A tryptophan in a surface loop is the most distinctive residue of this site on restriction endonuclease subunit S from Mycoplasmoides pneumoniae. Most of the site is built from loops, which mix serines and asparagines with arginines and a few hydrophobic side chains.

The target sequence is: MKDICEASHGREINTKYLRENQGIYPVYSSATSNEGEMGRIKTYDFDGEYVTWTTRWSYAGSIYYRNGKFSASSNCGILKVLNKEINPKFLAYALKKEAKKFVNTTSAIPILRTQKVVEIPIDFPP

The starting design, a helical minibinder of 71 residues, is: QESVEELLERFAREAKRVDVTDPAEMRRLGRLAARLQRAMIKEYPEDEFYGLMEEADRIAERLEERVERAQ

Structure prediction before any mutation:
Amino acid sequence: MKDICEASHGREINTKYLRENQGIYPVYSSATSNEGEMGRIKTYDFDGEYVTWTTRWSYAGSIYYRNGKFSASSNCGILKVLNKEINPKFLAYALKKEAKKFVNTTSAIPILRTQKVVEIPIDFPP
Amino acid sequence: QESVEELLERFAREAKRVDVTDPAEMRRLGRLAARLQRAMIKEYPEDEFYGLMEEADRIAERLEERVERAQ
């Protein structure tokens, strides 16, 4: 995974910021309803195809395919596929099956860190 | 019987005080964190759940920074 993806984290975006900066671009955070969307703001930090994952708490390891203009909170990790031969939608599908197995449950809260997510073994079809 | 607000406040205090190198203290904090999350899910619609989780996430982020520095 390290050879094919660039990984990053979102930034602090809280509910006060959402209220003061309402707009049309989604902000992603924890997963469950609304595919992890916590609100919408006037700006975007990302534009294009990405795979995102929830980093902490009981939803850690939830995976989503994203395509468009969006931002992410600090509870959301972001993968950019760098290898043109790898389909980002397939990566999201494959990670959905595997990511939960790699969540660290020995700390105070469940966590799936960037260093671990890029080490998840994925078999890509030829 | 603790409210979500009381649990969040207790989680904040315990996270600030915890010895991140002590596995027993970290496990106790983990049980408190799990209780907090269950209470939030039970008591709040999803929109409000995300707002409450934001504060809990800030606390968790600072704790993880301390864990990393201790390594």
């Amino acid at each position: 995974m390290k050879d094919i993806c660039e990984a990053s984290h979102g930034r602090e975006i809280n509910t006060k910021y959402l209220r003061e900066n309402q707009g049309i671009y989604p902000v992603y955070s924890s997963a469950t309803s609304n595919e992890g969307e916590m609100g919408r703001i006037k700006t975007y930090d990302f534009d294009g195809e990405y795979v995102t994952w929830t980093t902490r708490w009981s939803y850690a390891g939830s995976i989503y395919y994203r395509n468009g203009k969006f931002s992410a909170s600090s509870n959301c990790g972001i993968l950019k596929v760098l290898n043109k031969e790898i389909n980002p939608k397939f990566l999201a599908y494959a990670l959905k099956k595997e990511a939960k197995k790699f969540v660290n449950t020995t700390s105070a809260i469940p966590i799936l860190r960037t260093q671990k997510v890029v080490e998840i073994p994925i078999d890509f079809p030829p | 019987q603790e409210s979500v607000e009381e649990l969040l406040e207790r989680f904040a205090r315990e996270a600030k005080r915890v010895d991140v190198t002590d596995p027993a203290e970290m496990r106790r904090l983990g049980r408190l964190a799990a209780r907090l999350q269950r209470a939030m899910i039970k008591e709040y619609p999803e929109d409000e759940f995300y707002g409450l989780m934001e504060e809990a996430d800030r606390i968790a982020e600072r704790l993880e920074e301390r864990v990393e520095r201790a390594q």

All structures and outcomes here are model predictions, so experiments might show something different.

At the start, binder residues from helices 1, 2 and 3 gather around the tryptophan, target Trp57. Helix 2 also meets target Ser58, Tyr59 and Ala108, while glutamates on helix 3 pair with target Arg56 and Arg113. Every mutation is made in the binder, on the best design so far.

## Round 1: Asp57Asn

The bottom line on Asp57Asn is that predicted binding is essentially unaffected. On helix 3, binder Asp57 hydrogen bonds to target Trp57, and asparagine keeps that bond. Both side chains offer an acceptor oxygen at the same reach, which may matter more here than charge. The starting design stays.

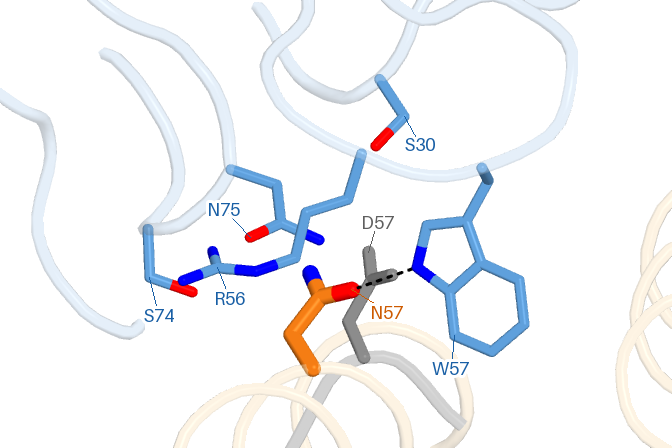
Asp57Asn, with the old side chain in gray, the new one in orange, and target residues including Arg56, Trp57 and Asn75 in blue. Each close-up shows one of several predicted models, with close polar atoms joined by dashes; the description keeps to bonds found in a majority of the models.

## Round 2: Glu68Asn

Glu68Asn modifies the end of helix 3, and the binder's computed affinity holds steady. The glutamate's salt bridge with target Arg113 gives way to a glancing contact. Binder Glu64 meanwhile gains a salt bridge with target Arg56, perhaps compensating. The mutation is not kept.

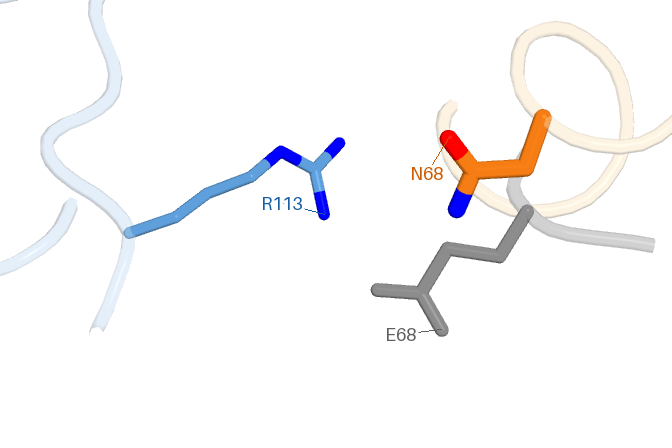
Glu68Asn beside target Arg113.

## Round 3: Phe11Val + Asp57His

The mutant Phe11Val + Asp57His is classed as affinity-reducing in the prediction. Binder Phe11, on helix 1, and Asp57 both touch target Trp57 beforehand, but the variant cannot be placed reliably on the target. Valine may be too short or histidine too bulky, and the pair does not tell us which. Both are dropped.

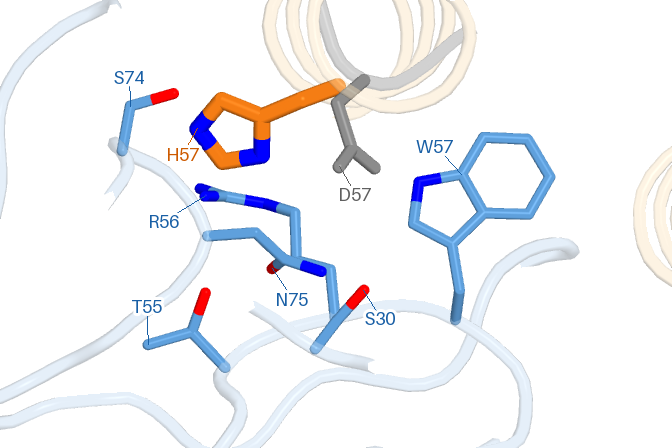
Asp57His among target residues including Arg56, Trp57 and Asn75.

## Round 4: Met26Val + Gln37Leu

Following Met26Val + Gln37Leu, the binder is expected to bind less tightly. On helix 2, Met26 rests against target Ala108, and Gln37 hydrogen bonds to the backbone and side chain of target Ser58. The variant has no dependable bound structure. Leucine cannot form those bonds, a plausible cost, although the valine may share the blame. Neither is retained.

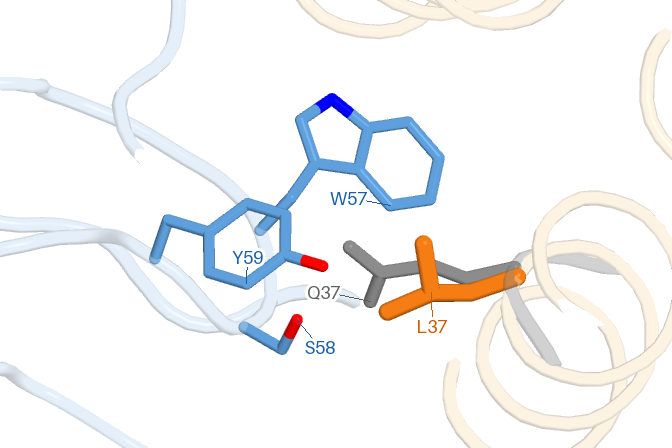
Gln37Leu, with the variant laid onto the earlier design's pose, near target Trp57, Ser58 and Tyr59.

## Round 5: Glu46Leu

The Glu46Leu variant is compared with the best design so far, and its modelled binding is judged better. Early in helix 3, the glutamate hydrogen bonds to target Ser33, whereas leucine only brushes target Ala31, Ser33 and Glu37. Binder Tyr50 gains a hydrogen bond to the backbone of target Ala31. Removing a negative charge near target Glu37 may relieve repulsion. Leu46 is carried forward.

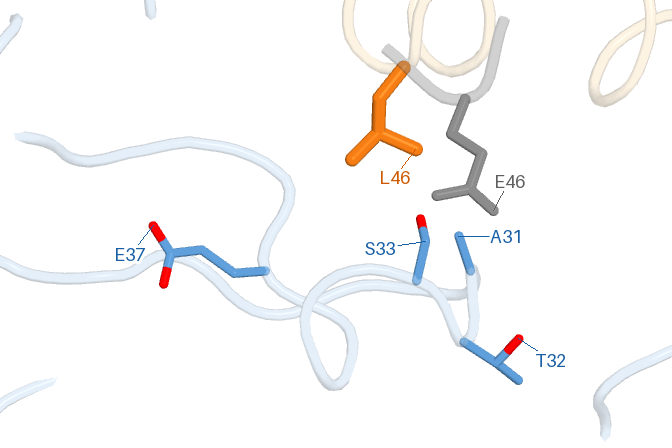
Glu46Leu with target Ala31, Thr32, Ser33 and Glu37.

## Round 6: Asp47Ile

For Asp47Ile, the upshot is about the same predicted binding. This helix 3 aspartate grazes target Thr15, while isoleucine settles against target Thr15 and Leu18. Added hydrophobic contact does not always pay, and Asp47 stays.

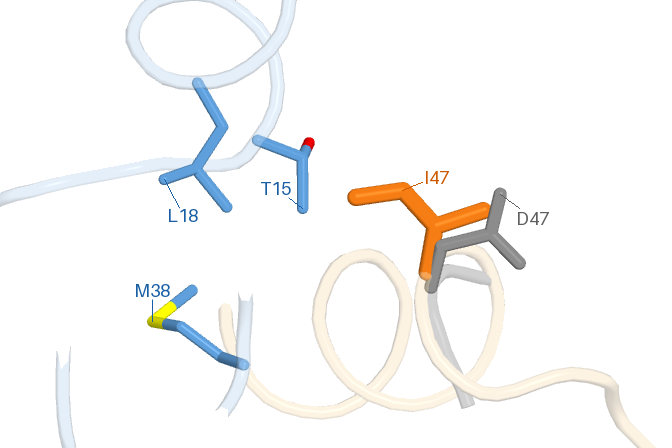
Asp47Ile near target Thr15, Leu18 and Met38.

## Round 7: Ala56Ile + Asp57Glu

With Ala56Ile + Asp57Glu, computed affinity falls sharply. Binder Ala56 lies against target Trp57, and binder Asp57 now hydrogen bonds to target Trp57 and Asn75. The variant's placement is uncertain. Both replacements are larger, so either could crowd the tryptophan, and both are discarded.

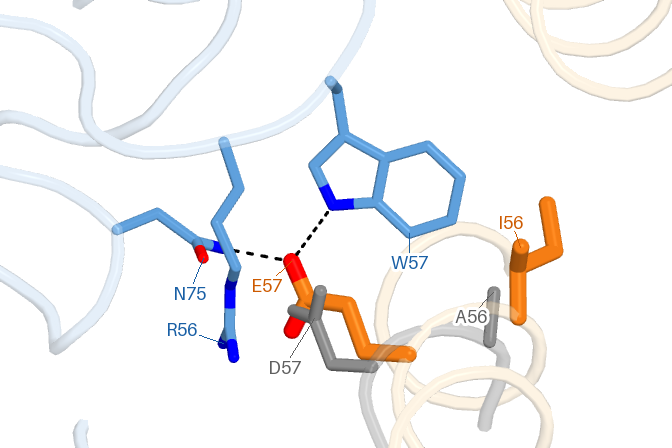
Ala56Ile + Asp57Glu with target Arg56, Trp57 and Asn75.

## Round 8: Glu68Asp

The prediction classifies Glu68Asp as affinity-enhancing. Both acids form a salt bridge with target Arg113, so the contacts do not explain the gain. Since the similarly sized asparagine makes no difference in round 2, a short side chain and a charge may help in combination. Asp68 is kept.

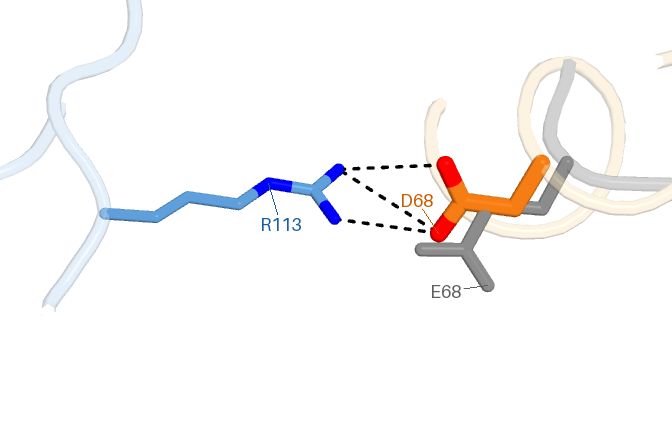
Glu68Asp next to target Arg113.

## Round 9: Ala60Leu

After Ala60Leu, the binder is predicted to hold the target far less tightly. The helix 3 alanine sits directly against target Trp57, and no trustworthy complex emerges with leucine. There is probably room for little more than a methyl group. Ala60 remains.

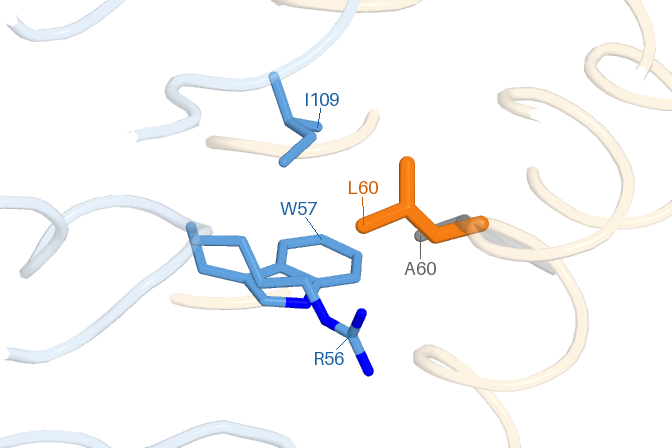
Ala60Leu with target Arg56, Trp57 and Ile109.

## Round 10: Glu5Pro + Phe49Tyr

Set against the best design so far, Glu5Pro + Phe49Tyr is judged far better in modelled binding. Position 5, on helix 1, has no lasting target contact in either form. On helix 3, Phe49 skims target Ala31, whereas tyrosine packs against target Thr32. Nearby, binder Leu46 meets target Asn34, and binder Tyr50 moves its hydrogen bond from the backbone of target Ala31 to that of Ser30.

A ring with a hydroxyl plausibly suits this polar loop, but proline near the start of a helix could also contribute. Both mutations go forward.

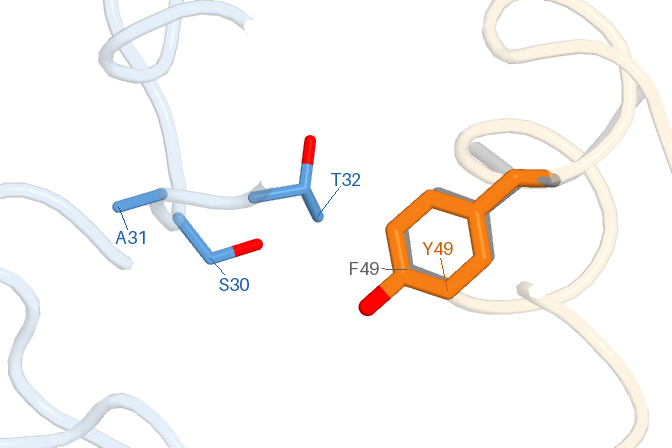
Phe49Tyr beside target Ser30, Ala31 and Thr32.

## Round 11: Gln1His + Asp47Glu

The net result of Gln1His + Asp47Glu is no clear change in predicted binding. Neither residue at the binder's amino terminus engages the target steadily. At position 47, the longer glutamate exchanges a faint touch on target Thr15 for a salt bridge with target Arg19. Competition from water may make that bridge worth little. Neither mutation is adopted.

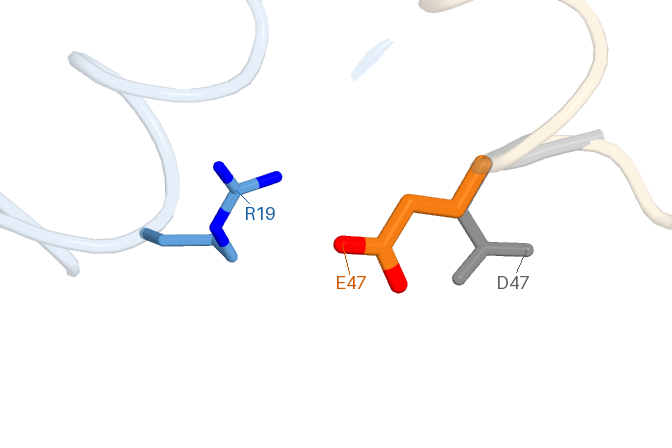
Asp47Glu with target Arg19.

## Round 12: Gln1His

When the binder is modified through Gln1His alone, its expected affinity holds level. Histidine, like glutamine, makes no stable target contact here. This suggests that it hides no effect of Asp47Glu in round 11. Gln1 stays.

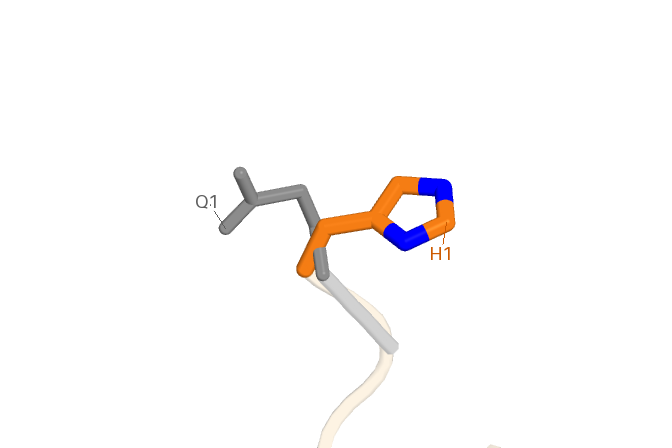
Gln1His, with no target residue close enough to be drawn.

## Round 13: Glu2Met + Glu61Asp

Glu2Met + Glu61Asp falls in the affinity-enhancing class, as computed. Position 2, in the terminal loop, has no persistent target contact before or after. On helix 3, Glu61 by now only grazes target Arg56 and Ser74, but aspartate forms a salt bridge with that arginine, as binder Asp57 now does too.

Some packing is lost, including that of binder Gln37 on target Trp57. Better charge pairing may outweigh this, though the methionine's share is untested. Both are carried forward.

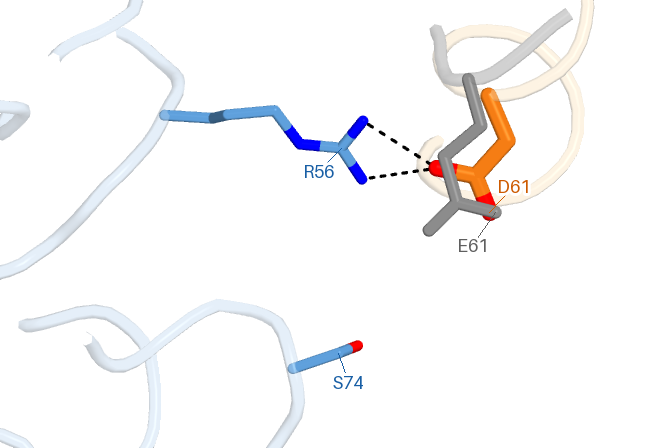
Glu61Asp near target Arg56 and Ser74.

## Round 14: Phe11Tyr + Leu46Phe

Following Phe11Tyr + Leu46Phe, much weaker binding is expected. Binder Phe11 touches target Trp57 and Ile109, and tyrosine retains only the tryptophan. At position 46, phenylalanine lies against target Glu37 and Met38 instead of Asn34, and binder Tyr50 loses its hydrogen bond to that asparagine. Either added polarity at 11 or added bulk at 46 could be responsible. The pair is dropped.

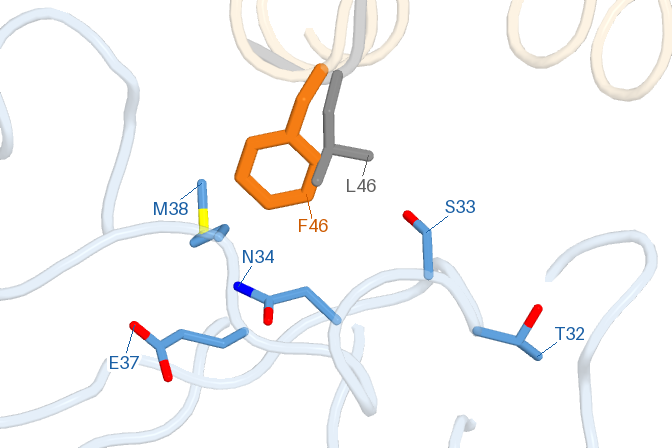
Leu46Phe among target residues including Asn34, Glu37 and Met38.

## Round 15: Ala33Met + Tyr50Met

The Ala33Met + Tyr50Met variant is rated far worse in predicted binding than the best design so far. On helix 2, Ala33 lightly touches target Trp57 and Ile109. Methionine presses on both and on target Pro110, while binder Phe11 loses contact with the tryptophan.

Binder Met50 keeps the tyrosine's packing on target Met38 and adds Ala31, but lacks its hydrogen bonds to target Asn34 and the Ser30 backbone. Crowding and the missing hydroxyl are both plausible costs, and neither mutation is kept.

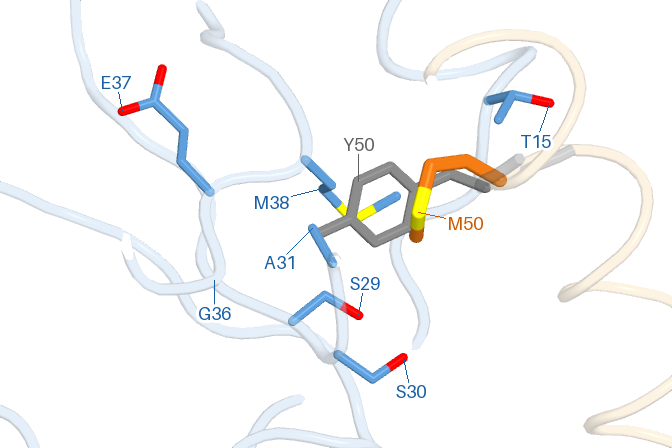
Tyr50Met with target residues including Ser30, Ala31 and Met38.

## Round 16: Tyr49Asn

The bottom line on Tyr49Asn is much poorer modelled binding. The tyrosine's packing on target Thr32 disappears, and asparagine finds no regular partner. Binder Leu46 also leaves target Asn34, and binder Tyr50 loses its hydrogen bonds to the same loop. As phenylalanine also serves in earlier designs, the ring probably helps seat this end of helix 3. Tyr49 is retained.

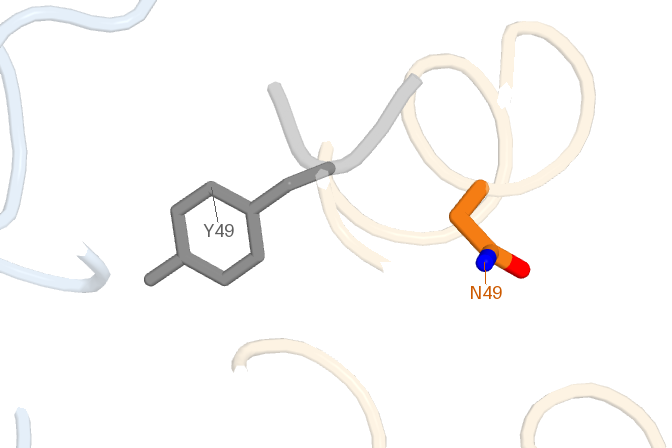
Tyr49Asn, with the old binder laid onto the new pose and no target residue near enough to be drawn.

## Round 17: Phe11Ile + Asp57Leu

Phe11Ile + Asp57Leu sends predicted affinity steeply down. Beforehand, binder Phe11 contacts target Trp57 and Ile109, while binder Asp57 pairs with target Arg56 and hydrogen bonds to target Trp57 and Asn75. The new contacts cannot be assigned with confidence. Leucine cannot satisfy those polar partners, but losing the ring at 11 may matter too. Both are rejected.

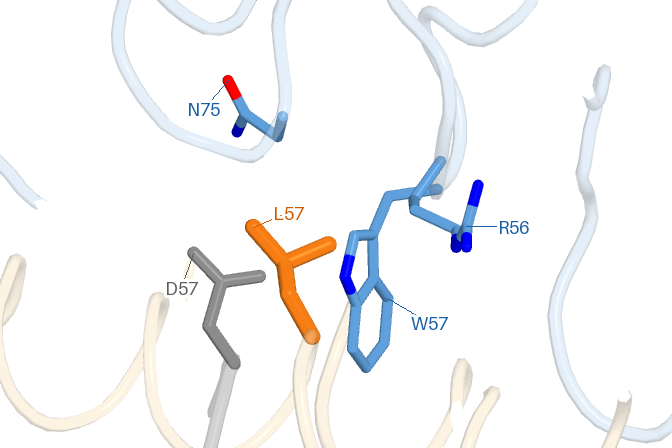
Asp57Leu beside target Arg56, Trp57 and Asn75.

## Round 18: Ala33Phe

Ala33Phe is classed as strongly affinity-reducing by the prediction. The new ring packs against target Trp57, which alanine scarcely touches, but binder Phe11 loses both target Trp57 and Ile109. Together with the methionine in round 15, this suggests that bulk at 33 displaces Phe11 from the target. Ala33 stays.

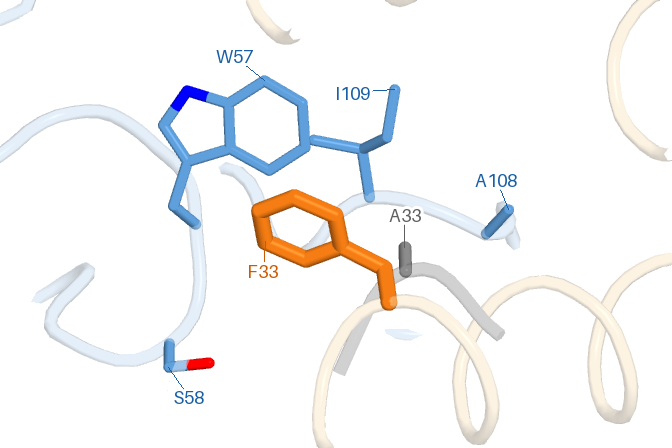
Ala33Phe with target Trp57, Ser58, Ala108 and Ile109.

## What this target wants

The overall best design comes from round 13 and is predicted to bind far better than the start, with a confidently modelled interface. It carries Glu2Met + Glu5Pro + Glu46Leu + Phe49Tyr + Glu61Asp + Glu68Asp.

Its sequence is: QMSVPELLERFAREAKRVDVTDPAEMRRLGRLAARLQRAMIKEYPLDEYYGLMEEADRIADRLEERVDRAQ

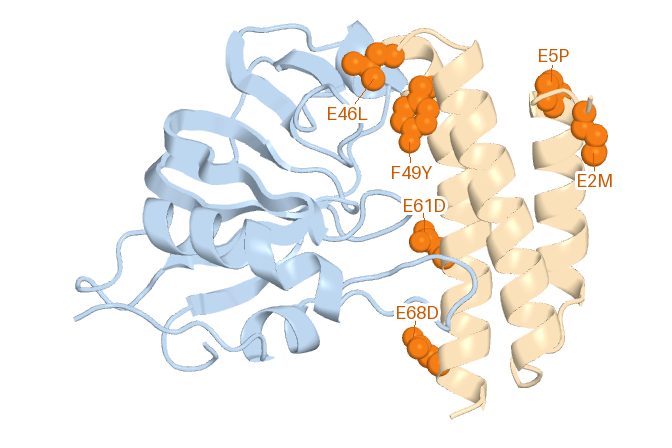
The whole final complex, with the target in pale blue, the binder in pale orange and the side chains that differ from the start as orange spheres.

The predictions favor a close fit around target Trp57, with binder Phe11 and Met53 supplying hydrophobic surface and alanines at 33, 56 and 60 leaving room. They favor a short hydrogen bond acceptor at binder position 57, and are consistent with keeping Gln37 to bond with target Ser58.

Along the target loop from Ser30 to Asn34, the preferred binder residues are leucine at 46 and tyrosines at 49 and 50. Facing target Arg56 and Arg113, the predictions favor acids, with aspartates at 61 and 68 flanking Glu64, although only the gain at 68 is isolated. Binder positions 1 and 47 appear tolerant.

The clearest things to avoid are bulk at binder positions 33 and 60 and loss of the ring at 49. Replacing binder Phe11, Gln37, Tyr50 or Ala56, or putting a larger or nonpolar residue at 57, also looks unfavorable, though that evidence comes only from paired mutations.